Scientist: The target is the ribosomal silencing factor RsfS from Hydrogenibacillus.

Target sequence: MAQAVAEALLNKKGEDVRILSLRGLSLIADYFVLASGTSRPHVQALYEAAVDVFLERGIRPRIEGAEHRRWVLVDGGSVIVHVFHEEERSYYGLERLWSDAPEVPLPSPAPAP

Starting minibinder sequence: SSQEAAELAAMAQFERNVLIGMLRAMNKAREDDDPEAEEVFEELFDLFGEFKDNPNIETLPEYQRRFDALVARLQ

The two are predicted to dock like this:
């Protein structure tokens, strides 16, 4: 799940895409997937791509912050996706809470058709 | 046990609720230029860090009261 979401975000040109493993560090989820968008429409395209990955797998995610498109949370249960406008990402400092979380390698891009 | 599973689920749900509260506080702070909402975000950030680093069902009611008081300041 987490790598499929990350691949979708990369395919939509998400900036600074990361997967954090929270196993053993937090009860909230198994993984966080983070990405930045360069504009509010880009943030929207990114979180909608993440939603589509969940829906394809029979998961209806909960979405928070879509109205503002500054920090959008897509909660798929064991995987939680955070899409930030790039200006807001370091300001919020969310990643500091899990500074000791192992980073999961990103998926390789799918071969070109 | 089913009791232990329920307790873990309650704590996980509380962590999600705090995270959503942080998101809402920060979006309000940035949208409205609201320094009180920014303060609420910072306090929720600290509360979240305290709880997630030592989750304990015995302390959950106290954390819930602190959370509720902080969220009330956003209204």
């Amino acid at each position: 799940m987490a790598q499929a979401v990350a691949e979708a975000l990369l395919n939509k040109k998400g900036e600074d895409v990361r997967i954090l493993s929270l196993r053993g560090l937090s009860l909230i989820a198994d993984y966080f997937v983070l990405a930045s968008g360069t504009s509010r429409p880009h943030v929207q395209a990114l979180y909608e791509a993440a939603v589509d990955v969940f829906l394809e797998r029979g998961i209806r995610p909960r979405i928070e912050g879509a109205e503002h498109r500054r920090w959008v949370l897509v909660d798929g249960g064991s995987v939680i996706v955070h899409v930030f406008h790039e200006e807001e990402r370091s300001y919020y400092g969310l990643e500091r809470l899990w500074s000791d979380a192992p980073e999961v390698p990103l998926p390789s891009p799918a071969p070109a058709p | 046990s089913s009791q232990e599973a329920a307790e873990l689920a309650a704590m996980a749900q509380f962590e999600r609720n705090v995270l959503i509260g942080m998101l809402r506080a920060m979006n309000k702070a940035r949208e409205d230029d609201d320094p009180e909402a920014e303060e609420v975000f910072e306090e929720l950030f600290d509360l979240f860090g305290e709880f997630k680093d030592n989750p304990n069902i015995e302390t959950l009611p106290e954390y819930q009261r602190r959370f509720d008081a902080l969220v009330a300041r956003l209204q």

None of these binders has been made or tested, so all structures and binding effects are predictions.

Does E15M/R16K/N27R, in the binder's first helix, weaken binding?

Colleague: No, predicted binding looks unaffected. Met15 still touches target Ile28 but loses glutamate's hydrogen bonds to Ser26 and the Ile28 backbone. Lys16 keeps the salt bridge to target Asp75, and Arg27 rests on target His68 as asparagine did. These similar contacts may explain the tolerance. The starting design remains the parent sequence, on which edits are made.

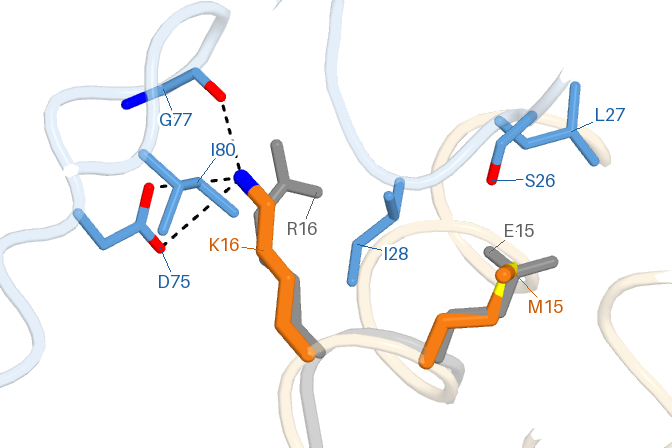
R16K and E15M near target Ser26, Ile28 and Asp75, with old side chains gray, new ones orange and target residues blue. Only one of the repeated predictions is pictured each time, with dashes for its possible hydrogen bonds; a bond that most other predictions lack is treated as absent in the text.

Scientist: Is the M26G/E38D design going to bind the target worse?

Colleague: No, it is predicted to bind far better. Met26 lay against target Tyr92, whereas glycine hardly reaches it. In the second helix, the shorter Asp38 keeps the hydrogen bond to target Tyr91. Binder Asn27 gains a hydrogen bond to the target's Trp71 backbone, and binder Phe41 now meets Tyr91. Removing bulk may let the helices settle more snugly, though neither edit is tested alone. Both enter the parent sequence.

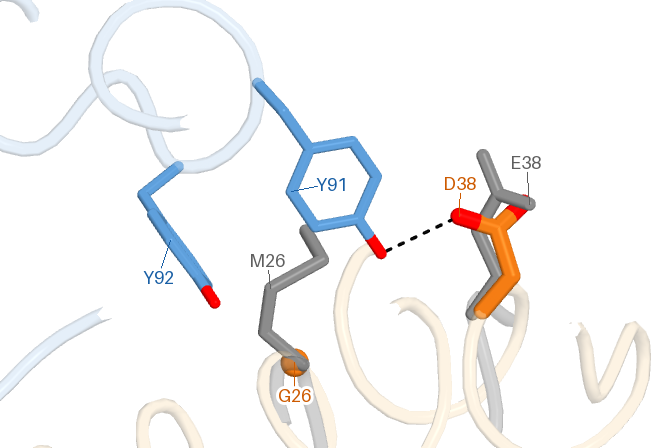
M26G and E38D beside target Tyr91 and Tyr92.

Scientist: Is L23F/R24K favourable or unfavourable for binding?

Colleague: Strongly unfavourable, by prediction. Leu23, in the first helix, fits against target Glu64, Trp71 and Leu73, while phenylalanine touches only Trp71, suggesting a poor fit for the ring. Lys24 stays positive but loses arginine's salt bridge to Glu64.

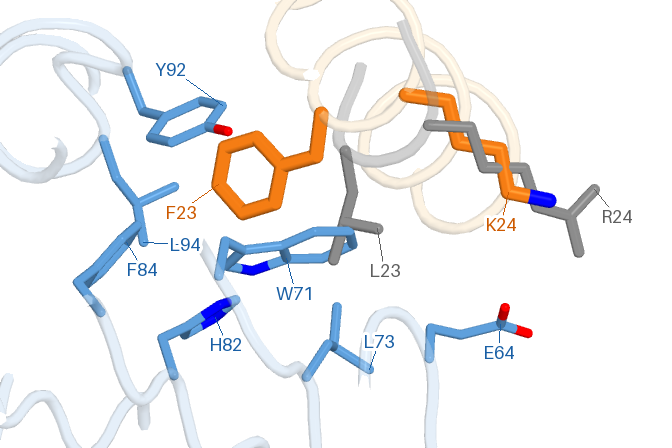
L23F and R24K with target Glu64, Trp71 and Leu73.

Scientist: Up, down or flat: how does M11L/F45Y/F48L affect binding?

Colleague: Up, in the predictions. In the second helix, Tyr45 keeps phenylalanine's contact with target Leu97, gives up Arg96 and adds a hydrogen bond to the Gly93 backbone, plausibly through its hydroxyl. Leu11 still covers target Leu27, and Leu48 still meets target Leu97 and Trp98. Binder Met22 also reaches Leu97. The credit cannot be divided, and all three edits join the parent sequence.

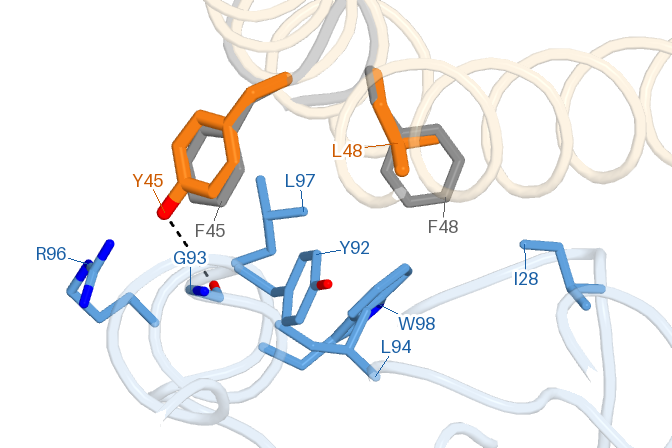
F45Y and F48L near target Gly93, Leu97 and Trp98.

Scientist: What would L23I/R30P/F41L do to target engagement?

Colleague: Probably weaken it greatly. Pro30 loses arginine's salt bridge to target Glu88, and proline, lacking a backbone amide hydrogen, may disturb the first helix. Leu41 keeps target Tyr91 but lets go of Tyr92. Ile23 retains leucine's partners.

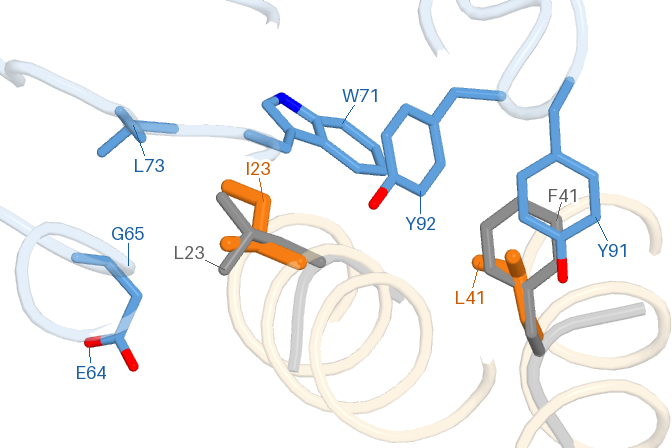
L23I and F41L with target Trp71, Leu73, Tyr91 and Tyr92.

Scientist: Does L11A/R30K weaken binding?

Colleague: Yes, it is predicted to. Ala11 is too short to hold target Leu27. Lys30 lies against target Arg70, Glu88 and Tyr91 without forming arginine's salt bridge to Glu88. Either loss could matter, and keeping a charge evidently need not keep its interaction.

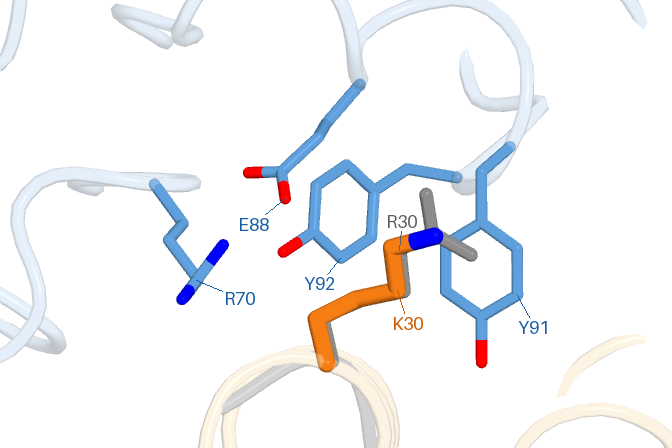
R30K among target Arg70, Glu88 and Tyr91.

Scientist: Will the E15L/G26M design bind worse?

Colleague: Yes, far worse in the model. Leu15 trades the hydrogen bond to target Ser26 for contact with Leu27. Met26 reaches target Arg70, Trp71 and Tyr92, but binder Asn27 loses its hydrogen bonds to Trp71 and Tyr92. Since methionine was tolerated at 15, I suspect that bulk at 26 props the surfaces apart.

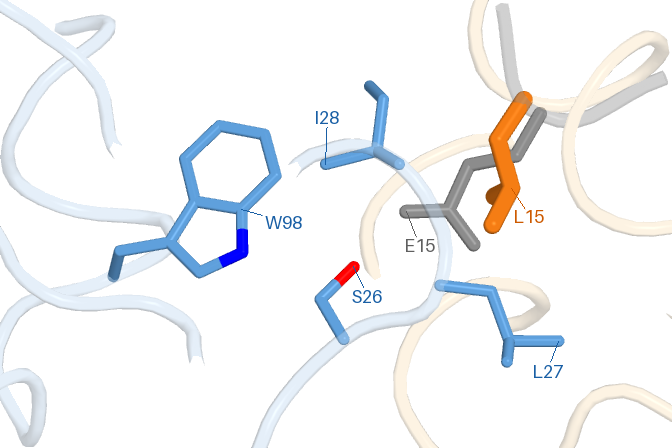
E15L beside target Ser26, Leu27 and Ile28.

Scientist: Would you call L8I/I20R/E31L favourable or unfavourable?

Colleague: Very unfavourable for predicted binding. Ile20 rested on target Glu64. Arg20 forms salt bridges with Glu64 and Asp75, but approaches the target's positive Arg62, and binder Arg24 loses its own bridge. Leu31 gives up glutamate's pairing with target Arg70, while position 8 remains peripheral. The new charge pairs apparently fail to repay these costs.

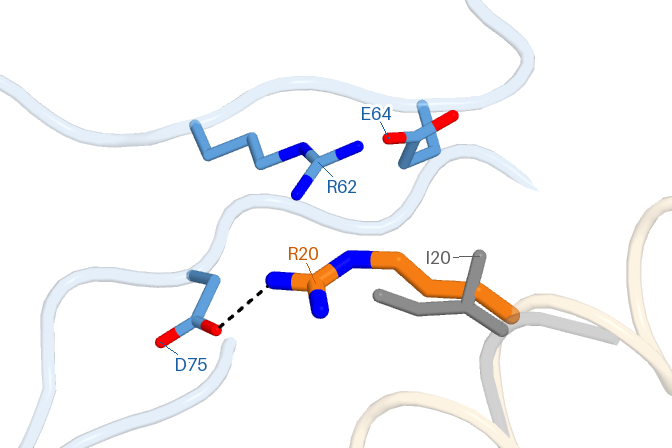
I20R near target Arg62, Glu64 and Asp75.

Scientist: Does binding go up, down or stay flat with L23M/K52Q?

Colleague: Sharply down, as computed. Met23 touches target Gly65 and leaves Leu73, which leucine covered. In the second helix, Gln52 keeps target Trp98 but loses lysine's packing and backbone hydrogen bond with Leu97. Binder Leu48 also slips off Trp98, so both hydrophobic patches seem less well covered.

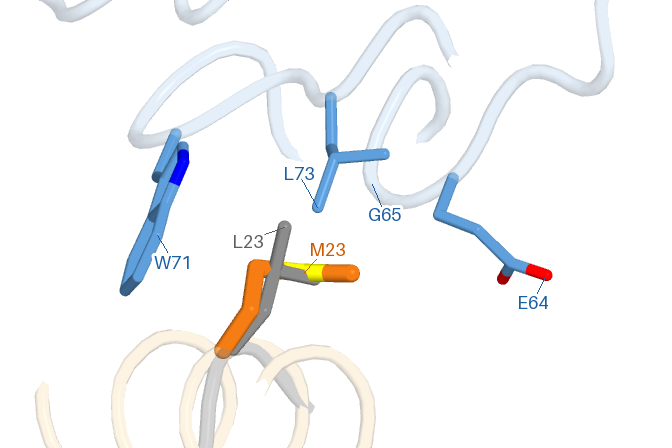
L23M with target Glu64, Gly65, Trp71 and Leu73.

Scientist: Predict the consequence of A29L/R30E/Y45R for engagement.

Colleague: Probably much weaker engagement. Glu30 puts a negative charge beside target Glu88, formerly arginine's partner, and Arg45 puts a positive one beside target Arg96 while losing tyrosine's bond to Gly93. Repulsion plausibly outweighs Leu29's added contact with target Tyr91 and Arg45's new backbone hydrogen bonds.

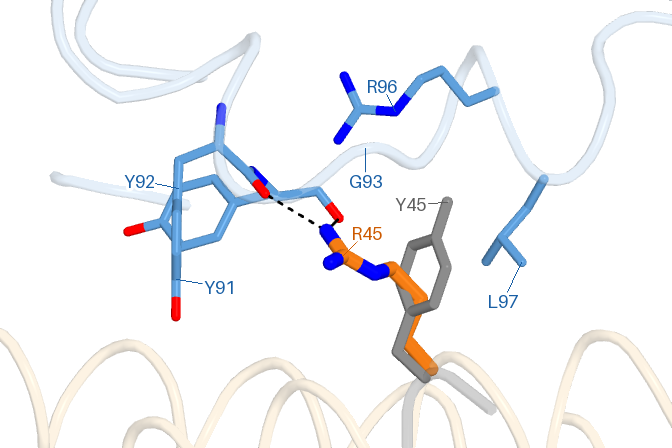
Y45R near target Tyr91, Tyr92, Arg96 and Leu97.

Scientist: Does A12L/F41L/P55N weaken binding?

Colleague: Yes, in the predictions. Leu12 touches target Leu27 as alanine did, but Asn55, in a binder loop, largely loses proline's contact there. Leu41 still meets target Tyr91 and Tyr92, perhaps less fully than an aromatic ring. Binder Tyr45 also loses its hydrogen bond to target Gly93.

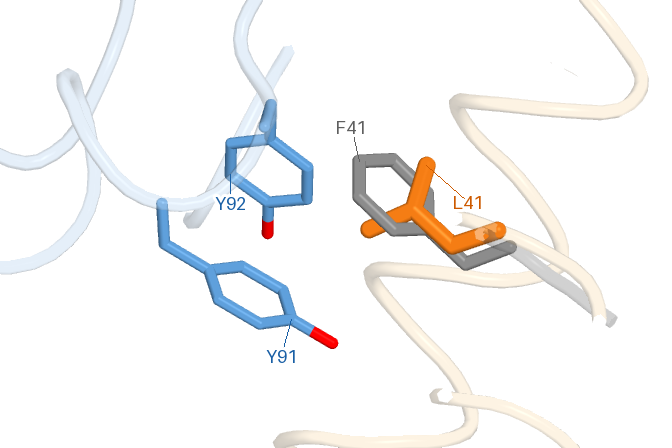
F41L beside target Tyr91 and Tyr92.

Scientist: Is L11V/L23K/R30E going to bind worse?

Colleague: Yes, much weaker binding is expected. Lys23 keeps leucine's neighbours but brings a charge against the target's hydrophobic Trp71 and Leu73, where shedding water may be costly. Glu30 pairs with target Arg70, yet faces Glu88 with a like charge in place of arginine's bridge. Val11 retains target Leu27.

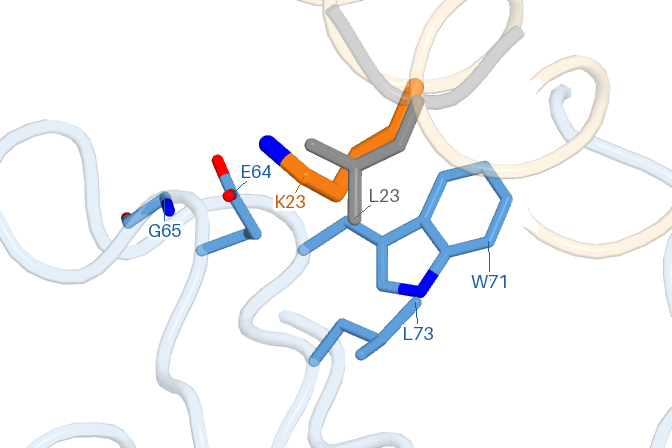
L23K among target Glu64, Trp71 and Leu73.

Scientist: Is R16L/L19R favourable or unfavourable?

Colleague: Highly unfavourable by prediction, and the binder cannot be placed reliably, so its new contacts are unknown. In the parent sequence, Arg16 pairs with target Asp75, and Leu19 nestles among target Ile28, Trp71 and Leu73. The swap presumably mismatches both sites, offering grease to an acid and charge to a hydrophobic patch.

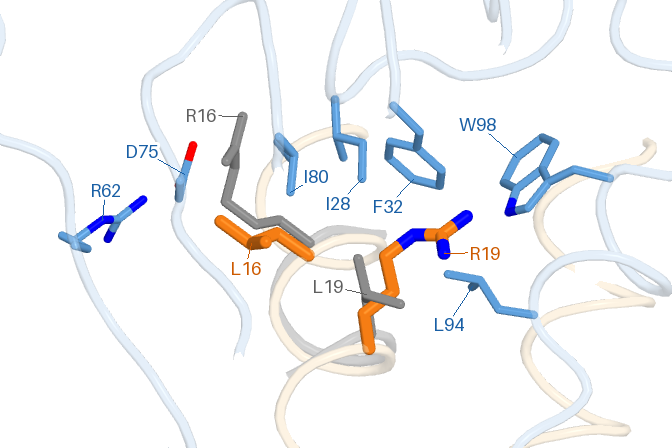
L19R and R16L with target Ile28, Phe32 and Asp75.

Scientist: Up, down or flat for R24A/F41M?

Colleague: Predicted binding goes down. Ala24 escapes the like charge of target Arg62 but sacrifices the salt bridge to Glu64. Met41 keeps phenylalanine's partners, target Tyr91 and Tyr92. Binder Met22 and Leu23 also lose some hydrophobic packing, so the cost may extend beyond the edited positions.

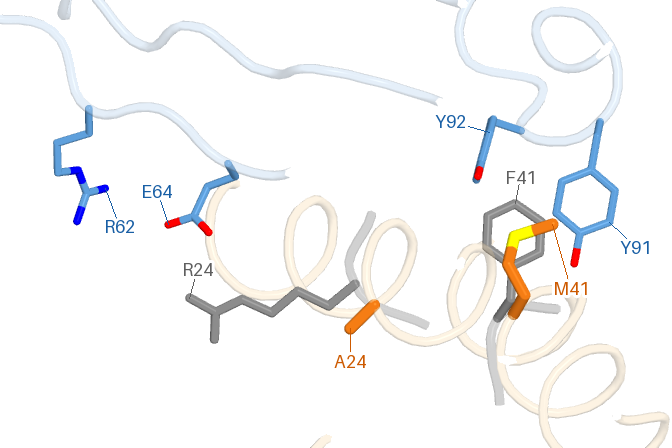
F41M and R24A with target Arg62, Glu64, Tyr91 and Tyr92.

Scientist: What do you expect M22I/R24F/D38E to do to engagement?

Colleague: Probably weaken it. Ile22 holds target Trp71 but lacks methionine's reach to Leu97. Phe24 loses the bridge to target Glu64 and finds no stable partner. Glu38 still hydrogen-bonds to target Tyr91, so the clearer losses lie in the first helix, though none is isolated.

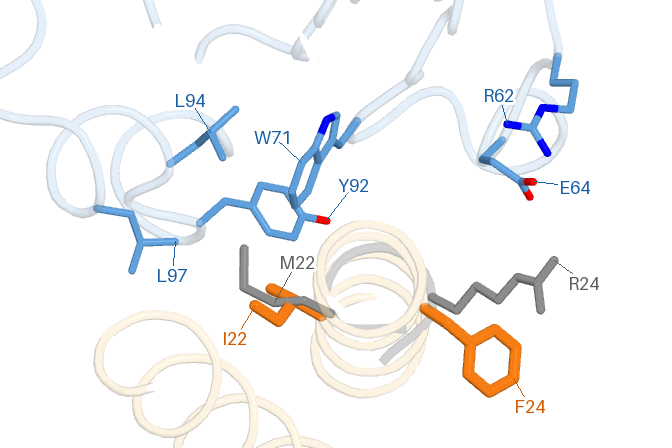
M22I and R24F near target Glu64, Trp71 and Leu97.

Scientist: Does G26E/R30H weaken binding?

Colleague: Yes, greatly, in the model. Glu26 pairs with target Arg89 but brings bulk and negative charge next to Glu88, where glycine left room. His30 hydrogen-bonds to target Arg70 and loses the Glu88 bridge. Binder Asn27 loses its hydrogen bonds, as it did when Met26 returned, again suggesting crowding.

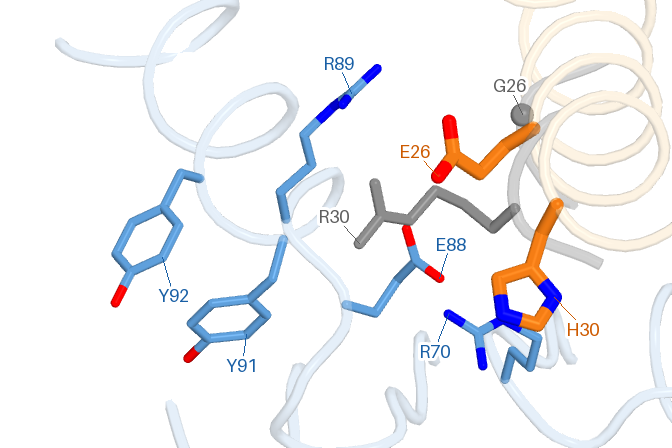
R30H and G26E near target Arg70, Glu88 and Arg89.

Scientist: Will E15G/F41L/K52Q bind the target worse?

Colleague: Yes, worse by prediction. Gly15 loses the bond to target Ser26 and most contact with Ile28, and may loosen the helix. Gln52 exchanges the hydrogen bond to the target's Leu97 backbone for bonds to Ser26 and Trp98. Leu41 retains both target tyrosines. The contacts do not single out a cause.

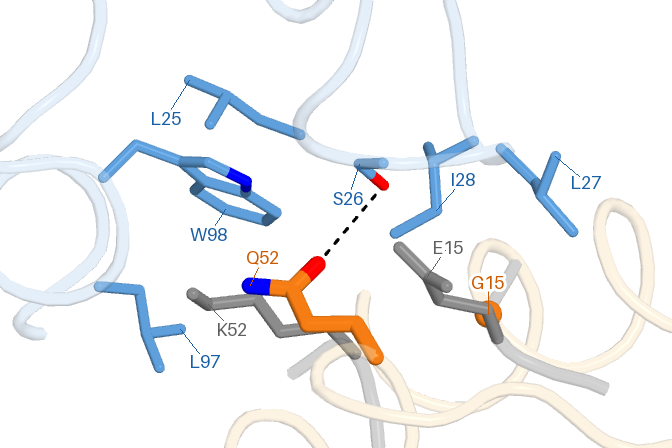
K52Q and E15G with target Ser26, Ile28, Leu97 and Trp98.

Scientist: Is E15A/R16E/Y45M favourable or unfavourable?

Colleague: Neither; predicted binding looks about the same. Ala15 loses the bond to target Ser26, Glu16 turns the bridge with target Asp75 into a like-charge encounter, and Met45 touches target Gly93 and Leu97 without tyrosine's hydrogen bond. Binder Leu8 gains target Leu27, but the contacts do not really explain this tolerance. The parent sequence stays.

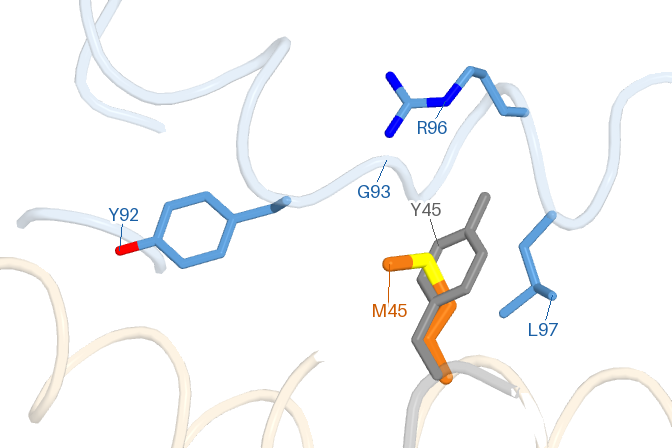
Y45M near target Gly93, Arg96 and Leu97.

Scientist: Which design comes out best overall?

Colleague: The one combining M26G/E38D with M11L/F45Y/F48L. It is predicted to bind far better than the start, with a confidently modelled interface.

Final sequence: SSQEAAELAALAQFERNVLIGMLRAGNKAREDDDPEADEVFEELYDLLGEFKDNPNIETLPEYQRRFDALVARLQ

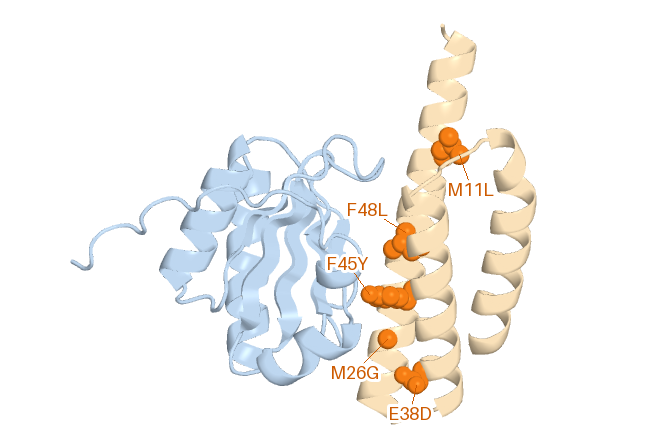
The final complex, with the target pale blue, the binder pale orange and side chains that differ from the start as orange spheres.

Scientist: What does this target want from a binder?

Colleague: The predictions favour a hydrophobic centre with polar partners around it, although grouped edits make each position's role an inference. On the first helix, Leu19 and Leu23 cover target Trp71 and Leu73, Met22 spans target Trp71 and Leu97, and Leu11 covers target Leu27. Glycine at binder position 26 appears to leave room for Asn27 to hydrogen-bond. Binder Arg24, Arg30 and Glu31 pair with target Glu64, Glu88 and Arg70, respectively.

On the second helix, the predictions favour Asp38 and aromatic Phe41 at the target's Tyr91 and Tyr92 patch, with Tyr45, Leu48 and Lys52 around target Leu97 and Trp98. Binder positions 15, 16 and 45 tolerate some substitutions, so their polar contacts look dispensable.

Designs fare worse in the predictions when they add bulk at 26, put charge at 19 or 23, or replace Arg24, Arg30 or Phe41. Even conservative edits deserve caution: every design that swaps Leu23 for another hydrophobic residue is predicted to bind far worse.